The surface this nanobody covers on Immunity protein 51, from Actinomycetes, combines a partly hydrophobic patch of β-strands, loops rich in acidic residues and a tyrosine on a helix.

Target sequence: MTPLKLVETVPGSFSLLLDAGTTQVDEAVRQLGHEPHGYFWTGIARFLVSTEAASLEGRFSYDPEAGMFCAYGKDRAALEELGALLSAVTRDEDRVRTLVADAQAAGIDLDD

Starting nanobody: QVQLVESGGALVQPGGSLRLSCAASGRTSSIRSMRWYRQAPGKEREWVAYILFRSGIILYEDSVKGRFTISRDDARNTVYLQMNSLKPEDTAVYYCAAETKDNKVPEVYWGQGTQVTVSS

Structure prediction before any mutation:
Amino acid sequence: MTPLKLVETVPGSFSLLLDAGTTQVDEAVRQLGHEPHGYFWTGIARFLVSTEAASLEGRFSYDPEAGMFCAYGKDRAALEELGALLSAVTRDEDRVRTLVADAQAAGIDLDD
Amino acid sequence: QVQLVESGGALVQPGGSLRLSCAASGRTSSIRSMRWYRQAPGKEREWVAYILFRSGIILYEDSVKGRFTISRDDARNTVYLQMNSLKPEDTAVYYCAAETKDNKVPEVYWGQGTQVTVSS
Repeated sequence: MTPLKLVETVPGSFSLLLDAGTTQVDEAVRQLGHEPHGYFWTGIARFLVSTEAASLEGRFSYDPEAGMFCAYGKDRAALEELGALLSAVTRDEDRVRTLVADAQAAGIDLDD
Repeated sequence: QVQLVESGGALVQPGGSLRLSCAASGRTSSIRSMRWYRQAPGKEREWVAYILFRSGIILYEDSVKGRFTISRDDARNTVYLQMNSLKPEDTAVYYCAAETKDNKVPEVYWGQGTQVTVSS
């Protein structure tokens, strides 16, 4: 699921991580008027879960910062599924453009 | 608004241990994470350990995992890095950093660094 990493932080607890500035789509995100920081990717993740992966709702939590996206919890399978969804977005400029436009139309804050 | 002061850097033999401290002062309630970085001579600064304050998640760079431990003393606004089984390749200036977020504005603050030298 590169560039995302899944780490077992303590036994039975997992964190899905993305270092800011490491994706193929970072420049496309900036051209759309956003910074591809951890808060941006959290907004994308929330939007994807609500619109395309409702079965993931409530199965993990987020703890982002500017330098890093972080989703965490005990449900490894849910985090692996989220990681696969985000990994695909990080490699597809057209997908990112569509997601950003749709998330903004839905009132999702991608800059916080 | 946040000031960070590192301490504890020293010269130590391979296999030895050191404990670094990073004391935070100022508007410490806005801190979301604290981290350790290091920079060896002629190399880029690299992250070593993160502690995320909201979740309590701790992350380590692979080369230090199992040897270094980051911990936090909330009462003293201080983060520690316990470094065990030190190797010459751990020689670097170690920097503490904190990320704050007030009203949607994230900022990163850096300490001045503390020198760790591991040599026989």

The structures are computational models, and every effect on binding is likewise computed, not measured in an experiment. Numbering is sequential along each chain and follows no antibody scheme.

At the start, the nanobody's CDR1 loop meets target Glu65, CDR2 covers target Asp63 and the strands around Met68, and CDR3 reaches target Tyr39, Ala66 and the acidic C-terminus. Each trial mutates the parent, the best design so far. Mutated residues always belong to the nanobody, and the partners they touch to the target.

Trial 1 makes Ser33→Asp, Ile57→Glu and Glu99→Leu. Ser33 hydrogen-bonds to Glu65, Ile57 rests against Tyr72, and Glu99 bonds to Tyr39 and the Ala66 backbone while lying near the like-charged Glu65. The variant ranks far lower, with no reliable pose. Adding carboxylates against an acidic surface while removing the bonds of Glu99 is a plausible cause.

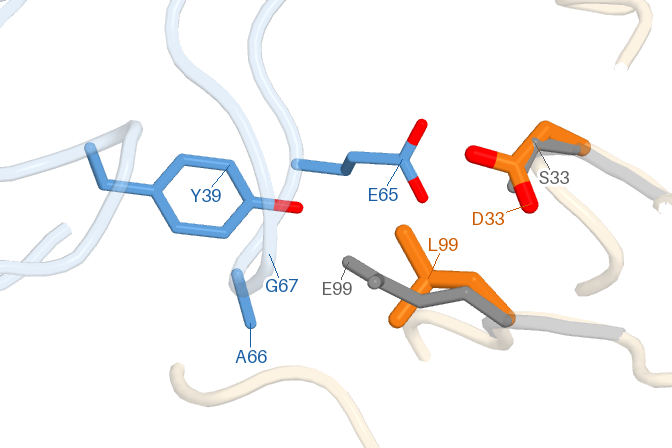
Glu99→Leu and Ser33→Asp on the parent's pose near target Tyr39, Glu65 and Ala66, with old side chains gray, new ones orange and target residues blue. Throughout, dashed lines are the polar contacts of just the one model drawn; only those that persist from model to model count as bonds in the text.

Trial 2 combines Leu52→Tyr, Lys101→Asn and Lys104→Asn. Leu52 sits against Asp63, Met68 and Cys70, while the lysines form salt bridges with Asp112 and Asp109, respectively. Predicted binding is far worse, and the nanobody cannot be placed with confidence. Asparagine cannot replace the lost charges, and tyrosine may crowd the leucine's site.

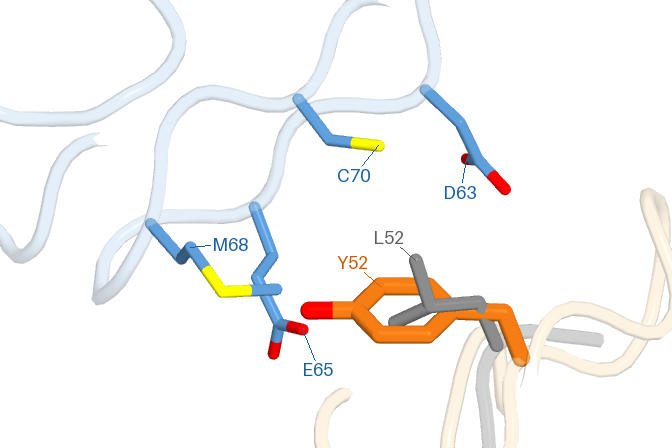
Leu52→Tyr on the parent's pose, beside target Asp63, Met68 and Cys70.

Trial 3 introduces Met34→Thr, Leu52→Met and Lys101→Tyr. Met34 has no lasting partner, Leu52 covers the Met68 patch, and Lys101 touches Tyr39 as well as Asp112. The design underperforms in silico. Met52 keeps the leucine's neighbors, but Tyr101 trades the salt bridge for a hydrogen bond to the Asp111 backbone, possibly a poor exchange.

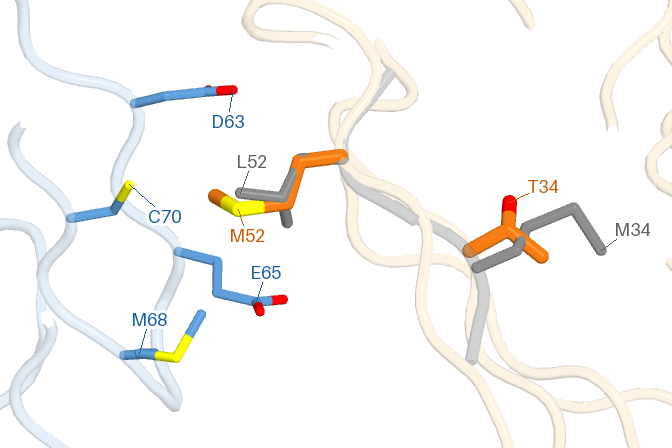
Leu52→Met and Met34→Thr, with target Asp63, Met68 and Cys70.

Trial 4 alters CDR3 with Lys101→Arg, Lys104→Gly and Glu107→Ser. The lysines pair with the C-terminal aspartates, while Glu107 makes no regular contact. This variant ranks lower. Arg101 preserves the bridge to Asp112, so the likelier cost is Gly104, which loses Asp109 and may loosen the loop.

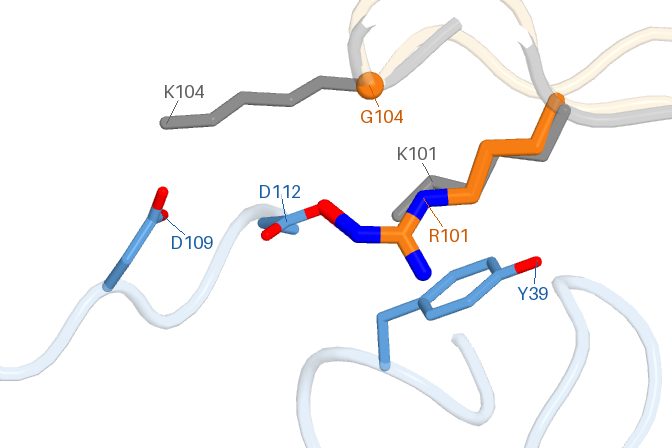
Lys101→Arg and Lys104→Gly near target Tyr39, Asp109 and Asp112.

Trial 5 changes CDR2 through Arg54→Lys, Ser55→Glu and Ile57→Leu. Arg54 leans on Asp63, Ser55 hydrogen-bonds to it, and Ile57 touches Tyr72. The result ranks far lower and lacks a dependable pose. Glutamate at 55 would put one acid beside another, probably replacing a hydrogen bond with repulsion.

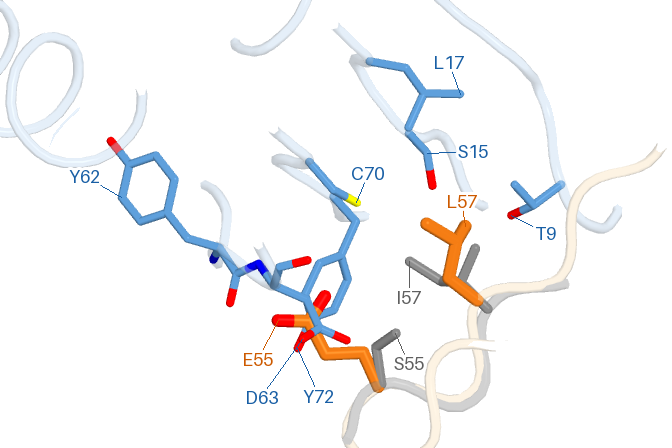
Ser55→Glu and Ile57→Leu on the parent's pose, near target Asp63, Cys70 and Tyr72.

Trial 6 brings Ile58→Asp, Leu59→Val and Glu99→Leu. Ile58 grazes Thr9, Leu59 lies on Leu17 and Met68, and Glu99 bonds to Tyr39 and Ala66. The variant is predicted to bind far worse. Its placement is uncertain, but lost hydrogen bonds and a shorter hydrophobic reach at 59 could both contribute.

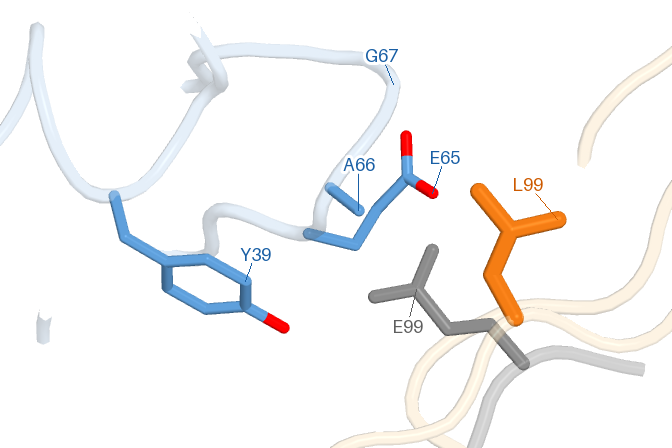
Glu99→Leu among target Tyr39, Glu65, Ala66 and Gly67.

Trial 7 makes Ser33→His, Lys101→Glu and Val108→Thr. Ser33 bonds to Glu65, Lys101 contacts Tyr39 and Asp112, and Val108 has no stable partner. The design ranks higher and becomes the parent.

The pose shifts. His33 both bonds to Glu65 and lies against it, and Glu101 takes over the hydrogen bonds to Tyr39 and the Ala66 backbone that Glu99 supplied. Nanobody Arg35 moves its salt bridge from Glu65 to Asp19, and nanobody Arg32 and Leu59 gain contact with Glu65 and Val7, respectively. An added acid can apparently suit this acidic target where it finds hydrogen-bond donors, although no single mutation can be credited.

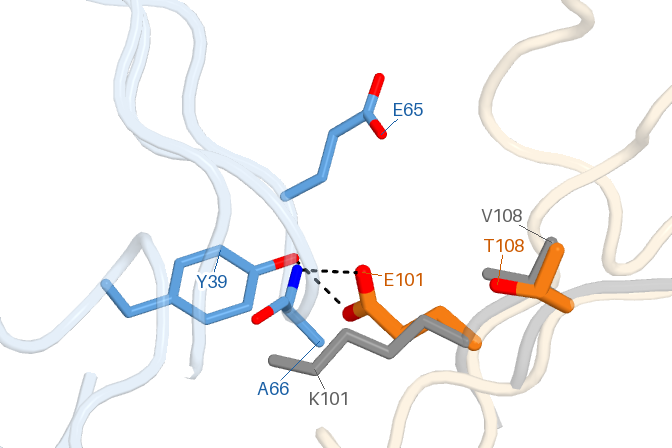
Lys101→Glu and Val108→Thr near target Tyr39, Glu65 and Ala66, with the old nanobody overlaid on the new pose.

Trial 8 combines Tyr50→Asp, Leu52→Ile and Ser55→Gly. In the new parent, Tyr50 touches Leu17, Leu52 touches Met68, and Ser55 bonds to Asp63. Predicted binding is worse. Ile52 retains Met68, but Asp50 sits near the like-charged Asp19 and Gly55 lets go of Asp63. These costs seem to outweigh a new salt bridge from nanobody Arg54 to Asp63.

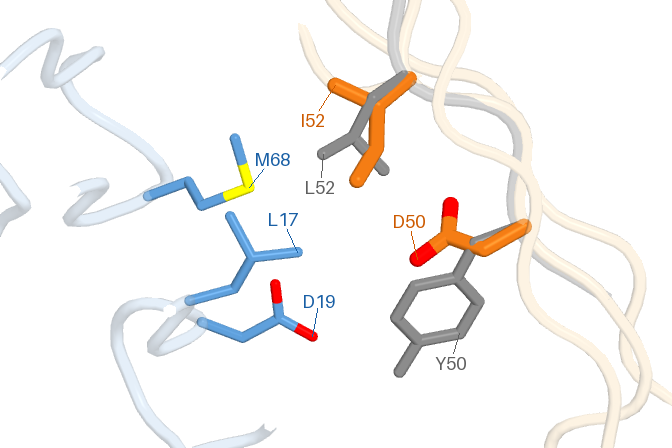
Leu52→Ile and Tyr50→Asp near target Leu17, Asp19 and Met68, with the old nanobody overlaid on the new pose.

Trial 9 introduces Ser55→Asp, Glu101→Arg and Pro106→Trp. Ser55 bonds to Asp63, Glu101 bonds to Tyr39 and Ala66, and Pro106 fits against Ala66 and Gly67. The variant underperforms badly in silico, with no settled pose. Asp55 probably repels Asp63, arginine cannot accept the glutamate's hydrogen bonds, and tryptophan may be too bulky.

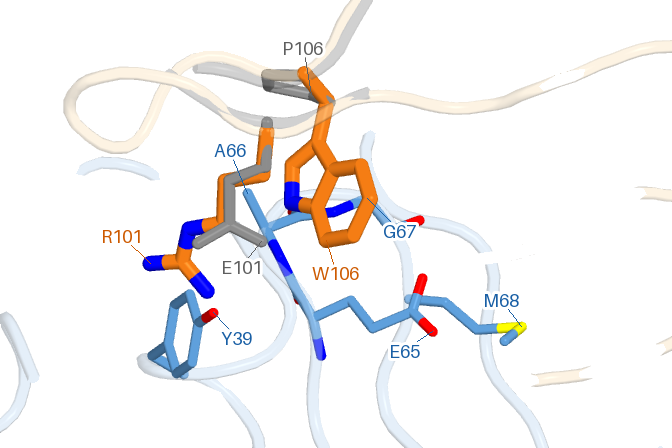
Pro106→Trp and Glu101→Arg on the parent's pose, near target Tyr39, Ala66 and Gly67.

Trial 10 brings Met34→Val, Arg54→Lys and Glu99→Leu. Met34 has no lasting contact, Arg54 bonds to the Pro64 backbone, and Glu99 now merely sits near Glu65. This design ranks far higher and becomes the parent.

Val34 stays off the target, Lys54 only brushes Asp63, and Leu99 skims Gly67, while nanobody Tyr50 gains contact with Lys5. Relief of the repulsion between Glu99 and target Glu65 is a likely reason, though that mutation is not isolated. Trials 1 and 6 also include Glu99→Leu, but with different companions and in a parent where Glu99 still makes hydrogen bonds. A mutation's value can depend on what its neighbors already provide.

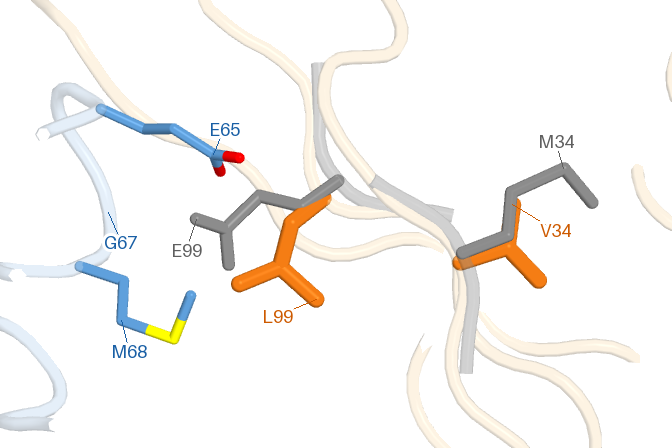
Glu99→Leu and Met34→Val, with target Glu65, Gly67 and Met68.

Trial 11 makes His33→Ser, Leu99→Glu and Lys104→Gly. His33 contacts Glu65 and Met68, Leu99 skims Gly67, and Lys104 now engages Tyr39, the Asp111 backbone and the charge of Asp112. The variant ranks far lower, and no clear pose emerges. It probably restores the repulsion at 99 while giving up the hold on the target's C-terminus.

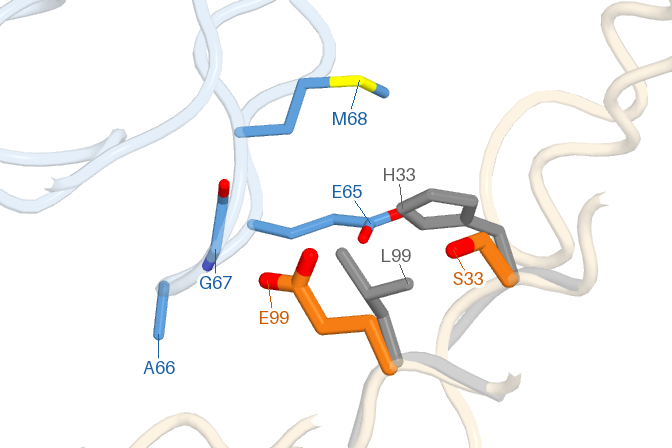
Leu99→Glu and His33→Ser on the parent's pose, near target Glu65, Gly67 and Met68.

Trial 12 combines Arg35→Ser, Ile57→Thr and Glu101→Asp. Arg35 pairs with Asp19, Ile57 rests on Tyr72, and Glu101 bonds to Tyr39 and Ala66. Binding is predicted to be far worse, with the arrangement unresolved. Each replacement is smaller and may fall short of its partner, even aspartate, which keeps the charge.

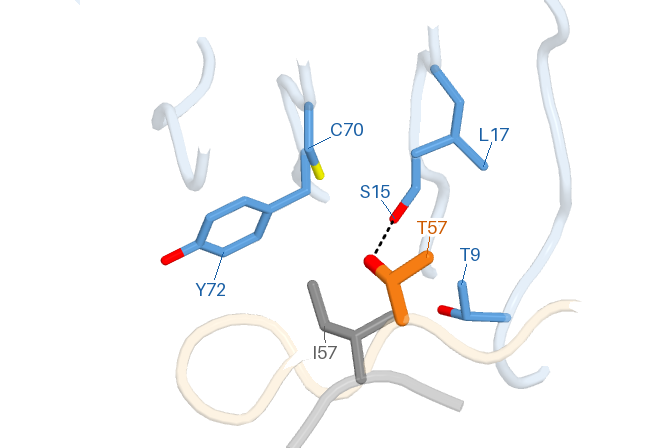
Ile57→Thr near target Thr9, Ser15 and Tyr72.

Trial 13 introduces Arg32→Phe, His33→Lys and Ile58→Tyr. Arg32 and His33 both lie against Glu65, and Ile58 just reaches Thr9. The design falls far below the parent in rank and has no trustworthy pose. Lysine might seem a natural partner for Glu65, but histidine's shape may matter more, or the new aromatic rings may fit poorly.

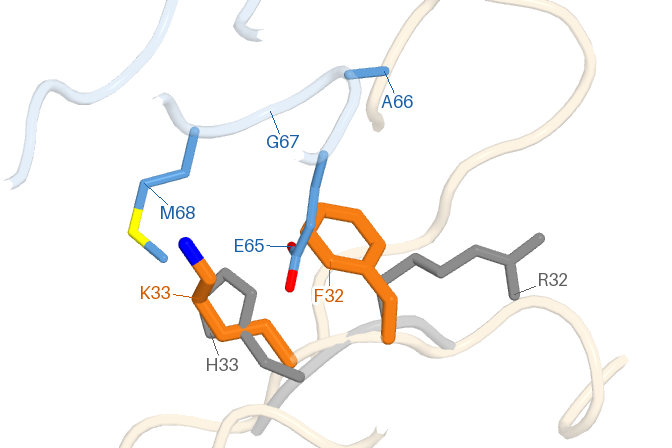
His33→Lys and Arg32→Phe on the parent's pose, beside target Glu65 and Met68.

Trial 14 brings Tyr50→Asn, Leu99→Val and Pro106→Gln. Tyr50 bonds to Lys5 and covers Leu17, Leu99 grazes Gly67, and Pro106 meets Ala66 and Gly67. In silico, the variant underperforms by a wide margin. With no reliable pose to inspect, the suspects are the lost aromatic surface and the lost rigidity of proline.

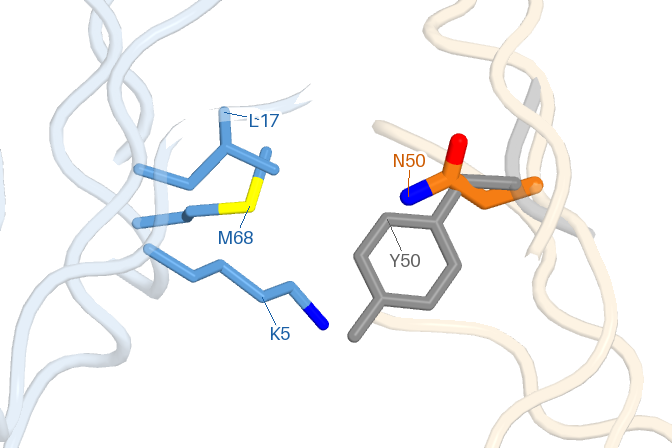
Tyr50→Asn on the parent's pose, near target Lys5, Leu17 and Met68.

Trial 15 makes His33→Ser, Leu99→Glu and Glu101→Leu. His33 holds Glu65, Leu99 makes only a glancing contact, and Glu101 bonds to Tyr39 and Ala66. The variant ranks far lower. The pose shifts and starting contacts return: Glu99 reclaims Tyr39 and Ala66, and nanobody Arg35 leaves Asp19 for Glu65. Glutamate seems to serve this site better from 101, since at 99 it also lies near the charge of Glu65.

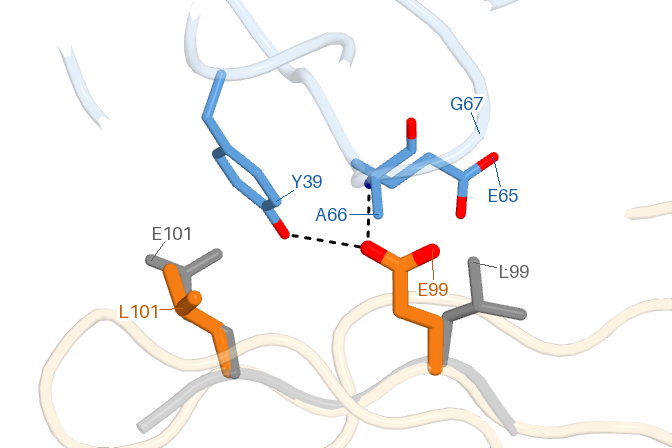
Leu99→Glu and Glu101→Leu near target Tyr39, Glu65 and Ala66, with the old nanobody overlaid on the new pose.

Trial 16 combines Tyr50→Asn, Ser55→Arg and Ile58→Met. Tyr50 contacts Lys5 and Leu17, Ser55 bonds to Asp63, and Ile58 brushes Thr9. Predicted binding is far worse. Arg55 and nanobody Lys54 both form salt bridges with Asp63, but Asn50 hardly reaches the target and nanobody Ile57 loses Tyr72. Extra charge pairs apparently cannot make up for lost packing on the strands.

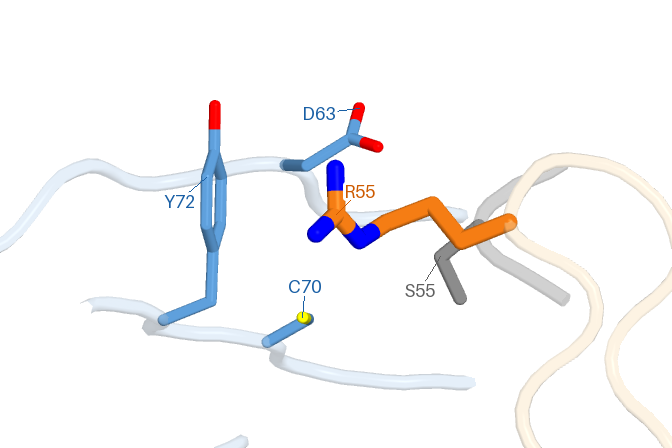
Ser55→Arg near target Asp63, Cys70 and Tyr72, with the old nanobody overlaid on the new pose.

Trial 17 introduces Tyr50→Met, Leu59→Tyr and Leu99→His. Tyr50 engages Lys5 and Leu17, Leu59 spans Val7, Thr9 and Leu17, and Leu99 skims Gly67. The design ranks lower. Tyr59 keeps the leucine's partners and adds a hydrogen bond to Ser15, while His99 finds no steady partner. Met50 touches Met68 instead of Lys5 and Leu17, which may be the main cost.

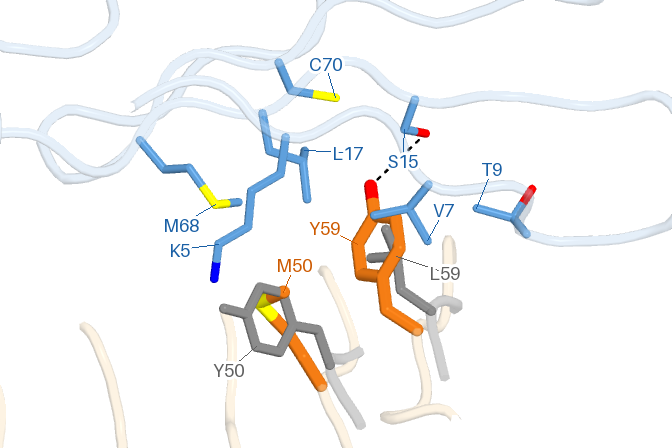
Leu59→Tyr and Tyr50→Met, with target Lys5, Ser15, Leu17 and Met68.

Trial 18 brings Arg32→Glu, Arg35→His and Lys104→Asn. The old residues meet Glu65, Asp19 and Asp112, respectively. The variant underperforms heavily in silico and cannot be placed reliably. Removing or reversing positive charges opposite these acids probably erodes the electrostatic match.

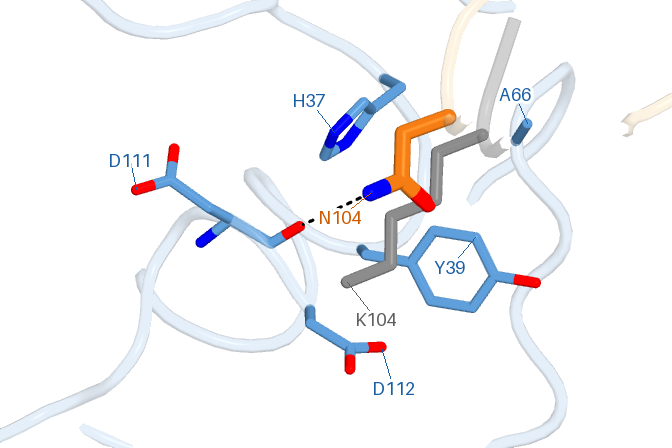
Lys104→Asn near target Tyr39, Asp111 and Asp112.

Trial 19 makes Arg32→Lys, His33→Thr and Tyr50→Glu. Arg32 and His33 contact Glu65, and Tyr50 lies on Lys5 and Leu17. The result ranks far lower. Lys32 and Thr33 keep much of the CDR1 contact, whereas Glu50 only grazes Met68, again suggesting that the tyrosine matters.

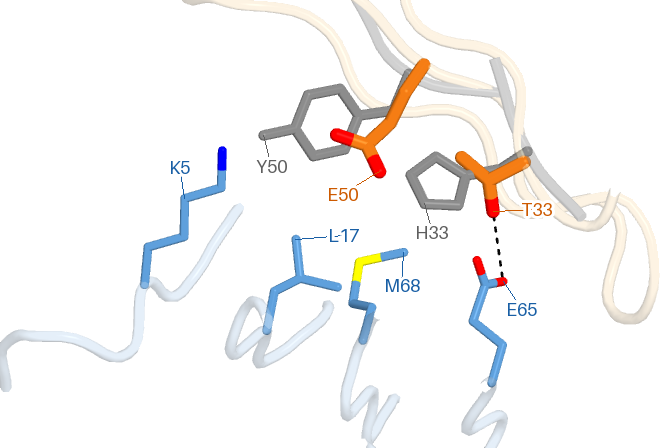
His33→Thr and Tyr50→Glu, with target Lys5, Leu17, Glu65 and Met68.

The best design is that of trial 10, which is predicted to bind far better than the start and has a confidently modelled interface. It carries Ser33→His, Met34→Val, Arg54→Lys, Glu99→Leu, Lys101→Glu and Val108→Thr.

Final nanobody: QVQLVESGGALVQPGGSLRLSCAASGRTSSIRHVRWYRQAPGKEREWVAYILFKSGIILYEDSVKGRFTISRDDARNTVYLQMNSLKPEDTAVYYCAALTEDNKVPETYWGQGTQVTVSS

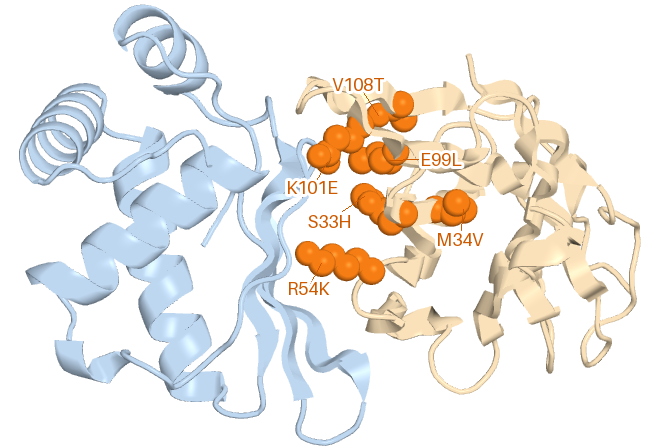
The whole final complex, with the target pale blue, the nanobody pale orange and side chains that differ from the start as orange spheres.

The predictions favor a binder that covers the target's strands with aromatic and aliphatic side chains: Tyr50 on Lys5 and Leu17, Leu52 on Met68, Ile57 on Tyr72, and Leu59 across Val7, Thr9 and Leu17. The nanobody framework extends this patch, with Trp47 on Val7 and Lys65 bonding to the Glu8 backbone. Around it, the target's acids are best met by positive charges or hydrogen-bond donors: Arg32 and His33 at Glu65, Arg35 at Asp19, a small Ser55 at Asp63, and Lys104 at Asp112. In CDR3, the favored arrangement has glutamate at 101 accepting hydrogen bonds from target Tyr39 and the Ala66 backbone, an uncharged leucine at 99 once that glutamate is present, and Pro106 against target Ala66 and Gly67.

Because the mutations come in groups, each of these preferences is an inference. Taken together, the predictions argue against acids at nanobody positions 50 and 55 or close to target Glu65, against removing the charges of Arg35 and Lys104, and against giving up the ring of Tyr50, even in return for new salt bridges elsewhere.